# Editing a minibinder against a Rhodobacterales metallophosphoesterase

Target, a metallophosphoesterase from Rhodobacterales (possibly one domain of it): MLKNLADRVGSDDDLWIIGDFAFGRKAKDVPFLTEVFNRLPGARKHLITGNHDFQPTLGLGWDTVSPFIELRDGPQNQLNTLCHYPMITWNHARRGALQFFGHVHDNWKGSSNSVNVGVDVWDFMPVRYDDIATRAASLPMNAHWNDVEPT

Starting binder, 79 residues: DDDDDVDRNISLEIKDGIMTLTVQGRVYTVRVPDNYVAKLEKIFSDDEDNEDVYMLTIYEQDDNGKLRLVFVLLIYVIN

Here is the predicted structure of the unmutated complex.
């Protein structure tokens, strides 16, 4: 049986993993977690914590561990928000900043400015920032957007 | 020897701008830029669960030969 773990790569030598890093029994399997972590590419490794990231995962040699992060990315260098969960609003949301999330697997692709970056909605194949932006442009705005970010 | 490593039930090929990943008879294909370079490596073997774990790593290579990480995927092969 094929099972995939979705990982997200950063813009340069930074690898950003929007948790969960591992699931079930493997989330507590120190030999497994250590082997995977030591094999991860990238000069710097960052964890955005998910609900299955317990102490064995948190204790790996991450360069940063955070429940969410704000990161400059994209052609306009906007301050985007990375979080395991989809958010209803975020910092700079009205300035065109995007929100990237996982957690929901293939149940929801996202909205015009909050986009699922998990491999489940990308056919388990590599995607670039431009691919994410193109999909977002085809998605409707969140139904509550005008409620939480009135103009 | 490649035949002794990972030839059973998993393979990866990039040819003519097409990346083909085969896992236990399932075939995944995508068109990729000509400068993509990929590595498929078995990183963990669990004999009790009869499961192998592979890491697929994809890089983009620039004109100077420098590699930029594009994609990392863990593939669980349950026998």
């Amino acid at each position: 049986m094929l099972k995939n773990l979705a990982d997200r790569v950063g813009s340069d030598d930074d690898l950003w993993i929007i948790g969960d890093f591992a699931f079930g029994r493997k989330a507590k399997d120190v030999p497994f977690l250590t082997e995977v972590f030591n094999r991860l590419p990238g000069a710097r490794k960052h964890l955005i914590t998910g609900n299955h990231d317990f102490q064995p995962t948190l204790g790996l040699g991450w360069d940063t561990v955070s429940p969410f992060i704000e990161l400059r990315d994209g052609p306009q260098n906007q301050l985007n928000t990375l979080c395991h969960y989809p958010m209803i609003t975020w910092n700079h949301a009205r300035r065109g900043a995007l929100q990237f999330f996982g957690h929901v697997h293939d149940n929801w692709k996202g909205s015009s400015n909050s986009v699922n970056v998990g491999v489940d909605v990308w056919d388990f194949m590599p995607v670039r920032y431009d691919d994410i932006a193109t999909r977002a442009a085809s998605l409707p705005m969140n139904a509550h957007w005008n409620d939480v970010e009135p103009t | 020897d490649d035949d002794d490593d990972v030839d059973r039930n998993i393979s990866l090929e990039i040819k003519d701008g097409i990346m083909t990943l085969t896992v236990q008879g399932r075939v995944y294909t995508v068109r990729v830029p000509d400068n993509y370079v990929a590595k498929l490596e078995k990183i963990f073997s669990d004999d009790e669960d009869n499961e192998d774990v592979y890491m697929l790593t994809i890089y983009e290579q620039d004109d100077n030969g420098k590699l930029r990480l594009v994609f990392v995927l863990l593939i669980y092969v349950i026998n």

The binder's sixth strand lies along the target's N-terminal strand. Flanking it are two target patches, one running from Arg25 to Pro41 and the other from Val119 to Arg128. All structures and outcomes here come from computation, not from measured affinities. Each mutant is compared with the parent, meaning the best design so far, and edits always refer to binder positions.

## F44W

Q: Is F44W predicted to raise, lower or preserve binding?

A: It raises predicted binding and becomes the parent. In strand 4, Phe44 packs against target Phe32 and Glu35. Trp44 keeps both and adds Pro31, so its broader ring probably covers this helix more fully.

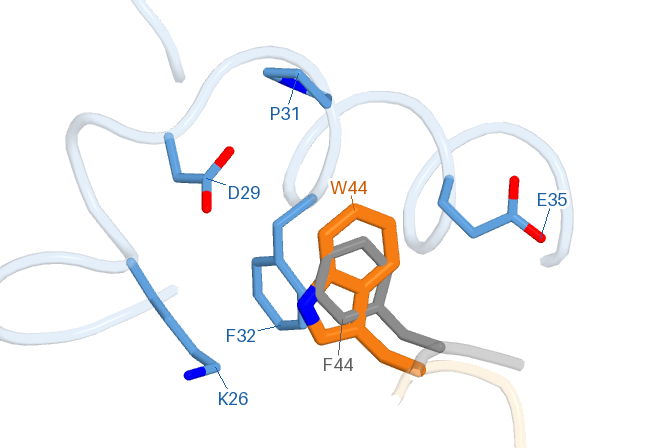
F44W near target Pro31, Phe32 and Glu35, with the old side chain gray, the new one orange and target residues blue. Here and below, any dashes link polar atoms that lie close in one sampled model; a bond that most other predictions lack is treated as absent in the text.

## Y59R

Q: What does Y59R do to predicted affinity?

A: It leaves it about unchanged, and the parent stays. Tyrosine and arginine at this strand 5 position both only graze target Pro41, so there seems little to gain or lose.

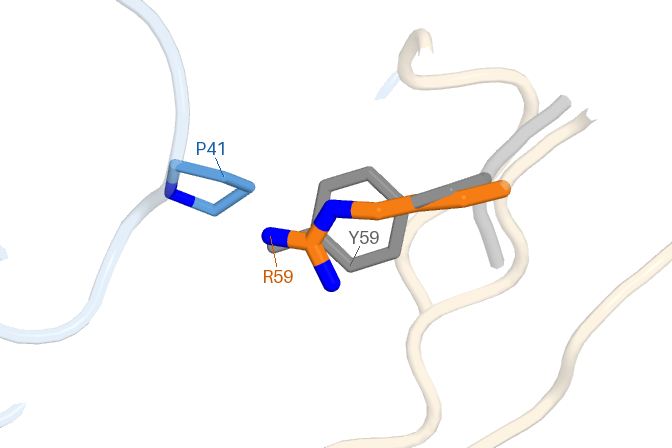
Y59R beside target Pro41.

## L74Y

Q: Is the L74Y mutant a stronger binder in the model?

A: No, it is predicted to be far weaker and is dropped. In strand 6, Leu74 forms a backbone hydrogen bond with target Lys3 and packs against Leu5 and Val36. The mutant cannot be placed reliably on the target. Tyrosine may be too bulky and polar for this hydrophobic spot.

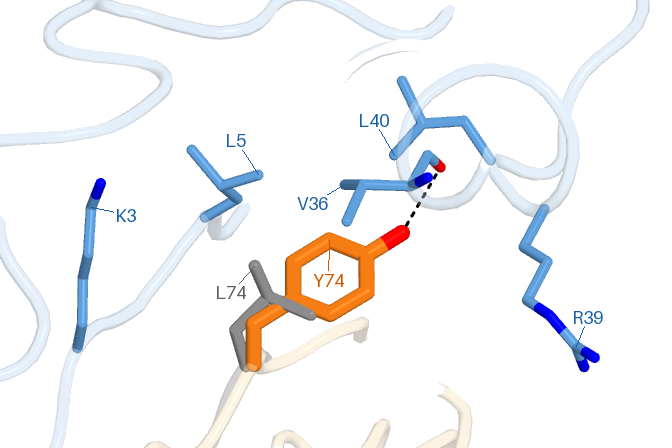
L74Y with target Lys3, Leu5 and Val36.

## R68I+V70I+L74Y

Q: True or false: R68I+V70I+L74Y strengthens predicted binding.

A: False; modelled binding weakens, and the parent stays. In the parent's strand 6, Arg68 forms a salt bridge with target Asp12, though near the like-charged Arg8. Val70 pairs backbones with target Arg8, and Leu74 with Lys3. The mutant's placement is again uncertain. L74Y is harmful alone, and the separate effects of the isoleucines are unknown.

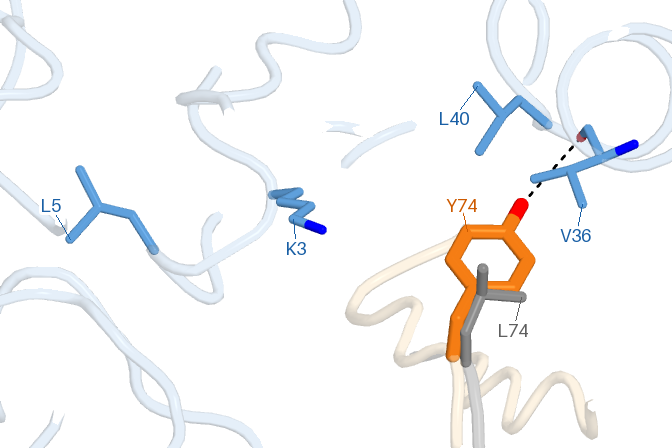
L74Y within the triple mutant, with target Lys3, Leu5 and Val36.

## Y76I

Q: What is the computed binding verdict on Y76I?

A: Unfavorable: weaker predicted binding, so it is dropped. Tyr76 in strand 6 pairs backbones with target Met1 and rests against Met1, Lys26 and Phe32. Ile76 touches only target Leu2, and binder Leu73 loses target Asn4. A short, branched side chain probably lacks the ring's reach.

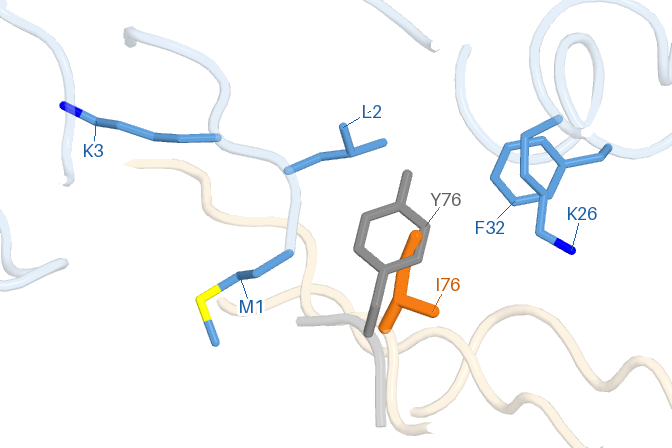
Y76I with target Met1, Leu2, Lys26 and Phe32.

## E48D

Q: Going by the prediction, would I regret ordering E48D?

A: Not really; modelled binding is unchanged, and the parent stays. Glu48, in a loop, forms a salt bridge with target Arg25, while the shorter aspartate makes no lasting contact. Binder Leu69 gains a backbone hydrogen bond to target Arg8. The bridge may be dispensable, or its loss offset.

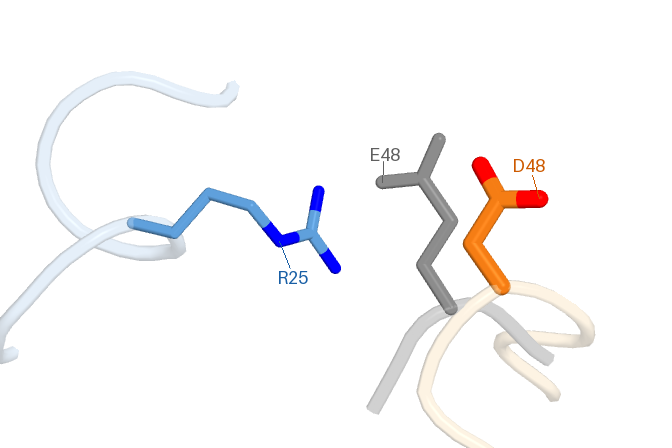
E48D beside target Arg25.

## E51P

Q: Does E51P raise, lower or preserve modelled binding?

A: It lowers predicted binding and is dropped. Proline removes the salt bridge from strand 5 to target Lys26. Binder Asp49 also loses its bridges to target Arg25 and Lys26, and binder Tyr76 leaves Lys26. Lacking both a charge and a backbone NH, proline may unsettle this whole corner.

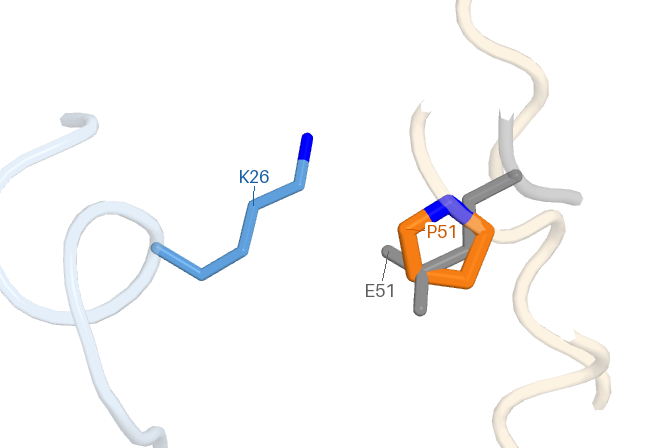
E51P beside target Lys26.

## D49Y+F71L+Y76R

Q: What does D49Y+F71L+Y76R do to computed affinity?

A: It lowers it, and the parent stays. Loop residue 49 trades salt bridges with target Arg25 and Lys26 for packing on Arg25. In strand 6, Phe71 touches target Asn4, Val119, Met125 and Pro126, whereas Leu71 keeps only Pro126. Arg76 retains the backbone bond to target Met1 but loses tyrosine's packing. Removing an acid and adding a base near target Lys26 may hurt, but no edit can be singled out.

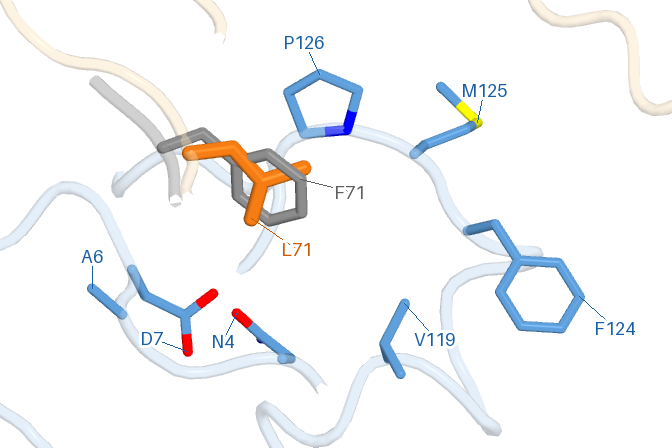
F71L within the triple mutant, with target Asn4, Val119, Met125 and Pro126.

## F71V

Q: Is the F71V mutant predicted to bind more strongly?

A: Yes, it is stronger in the model and becomes the parent. Valine gives up Phe71's packing on target Asn4, Val119, Met125 and Pro126 and merely brushes Asp7. Binder Ile75 also loses target Leu2. These contacts do not explain the gain, though the ring may have been crowding the interface.

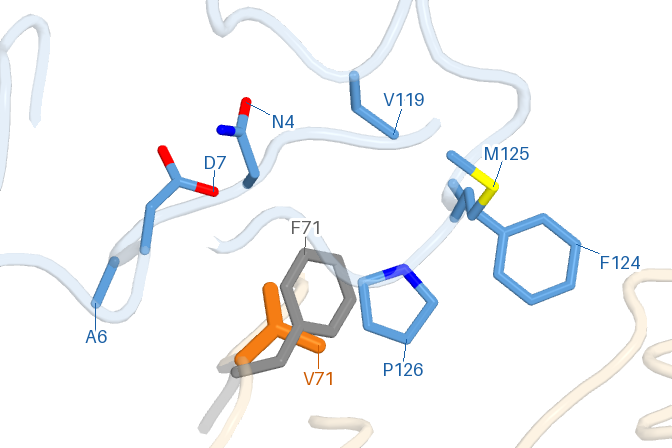
F71V with target Asn4, Asp7, Val119, Met125 and Pro126.

## V71S

Q: True or false: V71S strengthens modelled binding.

A: True; predicted binding improves, and this mutant is the new parent. Where valine hardly meets target Asp7, serine hydrogen-bonds to the backbone of Ala6 and packs against Pro126. Binder Ile75 regains target Leu2. A small polar group seems to suit this spot beside the target's backbone.

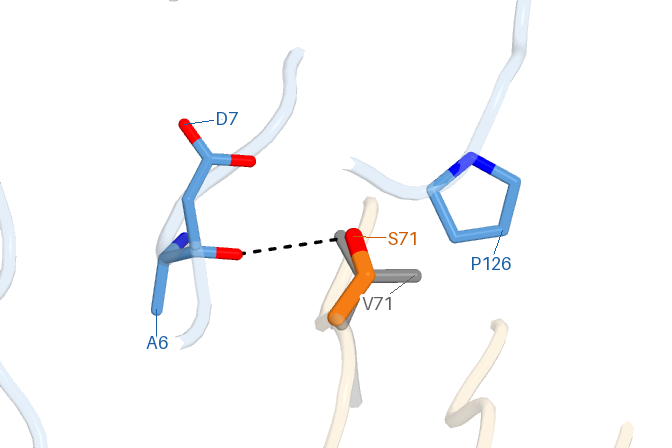
V71S with target Ala6, Asp7 and Pro126.

## I58V

Q: What is the predicted binding verdict on I58V?

A: Indifferent: no real change, so the parent stays. Both side chains pack from strand 5 against target Pro126, suggesting that isoleucine's extra carbon adds little.

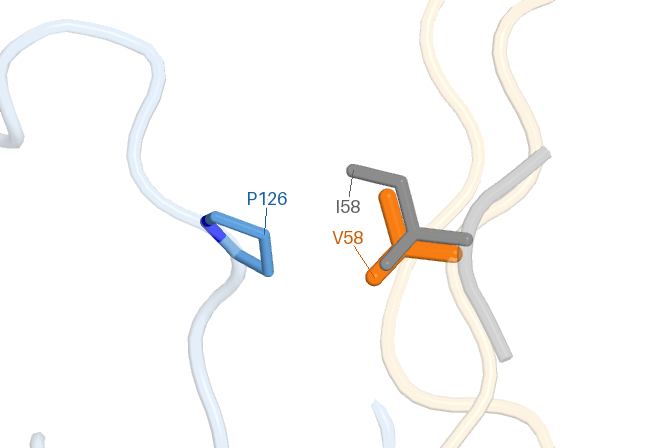
I58V beside target Pro126.

## Y28R+T57V+I58V

Q: Judging by the model, would I regret ordering Y28R+T57V+I58V?

A: No, predicted binding improves, and all three edits carry forward. In strand 3, Arg28 keeps tyrosine's packing on target Leu2 and Phe124 and adds a salt bridge to Asp123. In strand 5, Val57 packs against target Pro41, which threonine only skims, and Val58 stays on Pro126. Binder Asp46 loses a bridge to target Arg25. Since I58V alone is neutral, the new charge pair or the nonpolar contact may be responsible, but neither is isolated.

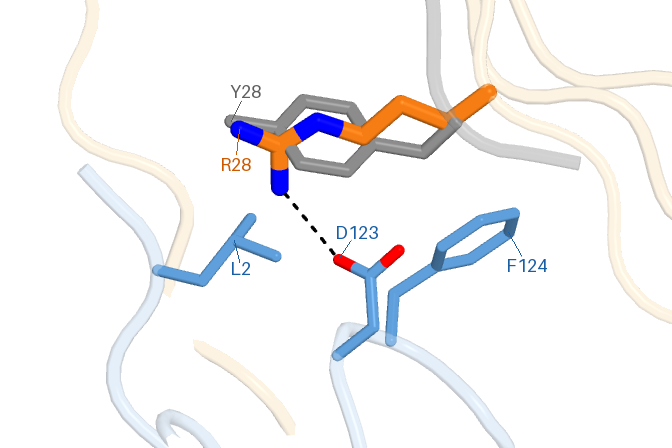
Y28R within the triple mutant, with target Leu2, Asp123 and Phe124.

## E60F

Q: Is E60F expected to raise, lower or preserve binding?

A: It lowers predicted binding and is dropped. Glu60 in strand 5 forms a salt bridge with target Arg128, whereas phenylalanine only leans on it. Binder Val32 also loses target Pro126. Although binder Asp46 regains target Arg25, packing appears a poor substitute for this charge pair.

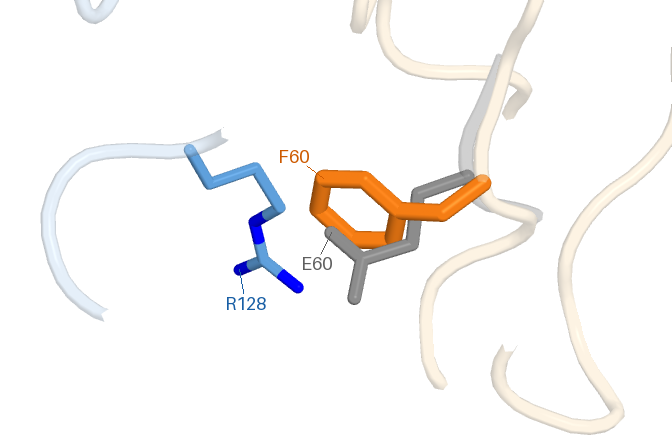
E60F beside target Arg128.

## I78K

Q: What does I78K do to modelled affinity?

A: It leaves it about unchanged, and the parent stays. Neither residue, near the end of strand 6, keeps contact with the target, which probably explains the tolerance. Binder Asp46 again picks up target Arg25, with no evident benefit.

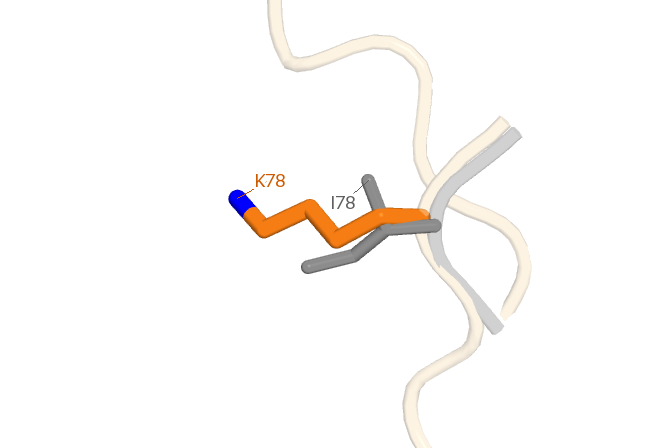
I78K, with no target residue close enough to draw.

## Y76H

Q: Is the Y76H mutant a stronger binder by prediction?

A: No, it is expected to bind about as well, and the parent stays. Histidine keeps tyrosine's packing on target Lys26 but loses Phe32 and Met1, including the backbone bond. Binder Asp46 bridges to target Arg25 here too. Set against Y76I, this suggests that a ring reaching Lys26 may be enough.

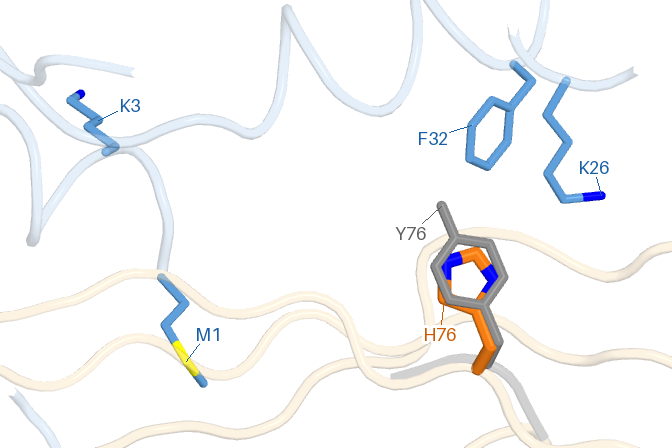
Y76H with target Met1, Lys26 and Phe32.

## S71F

Q: True or false: S71F strengthens computed binding.

A: False; predicted binding weakens, and serine stays. In this parent, Ser71 packs on target Pro126, and its bond to Ala6 is no longer seen. Phenylalanine adds target Asn4, and binder Leu73 gains target Leu2 and Lys3, but binder Val32 and Val70 both lose target Pro126. The ring may wedge its neighbors away.

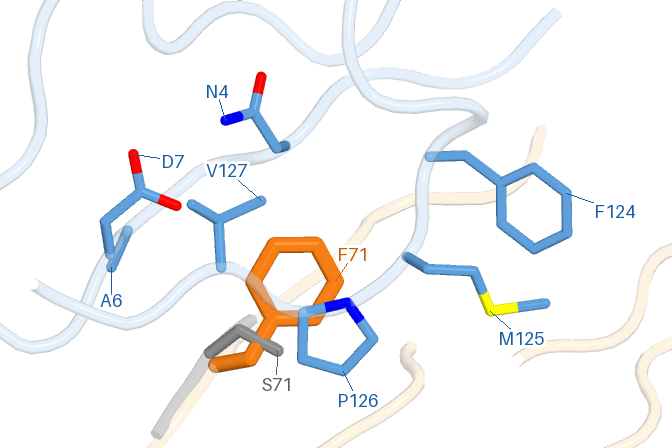
S71F with target Asn4, Ala6 and Pro126.

## W44F

Q: What is the modelled binding verdict on W44F?

A: Unfavorable: weaker predicted binding, so tryptophan stays. Both rings now touch target Pro31, Phe32 and Glu35, so the contacts alone do not explain the difference. Tryptophan's advantage probably lies in its larger surface, rather than simply in reaching Pro31.

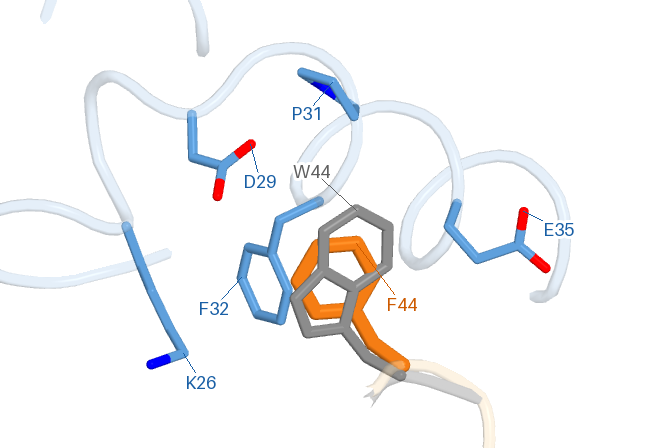
W44F with target Pro31, Phe32 and Glu35.

## The best design

The best design carries Y28R+F44W+T57V+I58V+F71S. It is predicted to bind far better than the start, with a confidently modelled interface.

Final sequence: DDDDDVDRNISLEIKDGIMTLTVQGRVRTVRVPDNYVAKLEKIWSDDEDNEDVYMLVVYEQDDNGKLRLVSVLLIYVIN

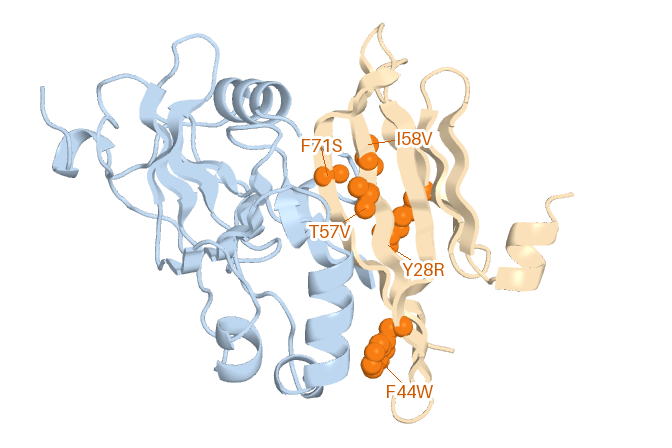
The final complex, with the target pale blue, the binder pale orange and side chains that differ from the start as orange spheres.

## What this target wants

The predictions favor a binder strand that pairs with the target's N-terminal strand through the backbones of binder Val70, Val72, Leu74 and Tyr76. Along it, they favor leucine at 74 against target Leu5 and Val36, and tyrosine or histidine at 76 against target Lys26. Binder position 71 does best when small, with serine ahead of valine and both ahead of phenylalanine.

On one flank, the predictions favor tryptophan at binder 44 over target Pro31, Phe32 and Glu35, and they retain the acids at binder 49 and 51 facing target Arg25 and Lys26. On the other, they favor glutamate at binder 60 opposite target Arg128, and accept isoleucine or valine at 58 on target Pro126. Binder Arg28, facing target Asp123, and Val57, on target Pro41, are supported only as part of a combination. Binder positions 48, 59 and 78 tolerate the edits tried.

The predictions argue above all against tyrosine at binder 74, and also against isoleucine at 76, proline at 51, and phenylalanine at 44, 60 or 71.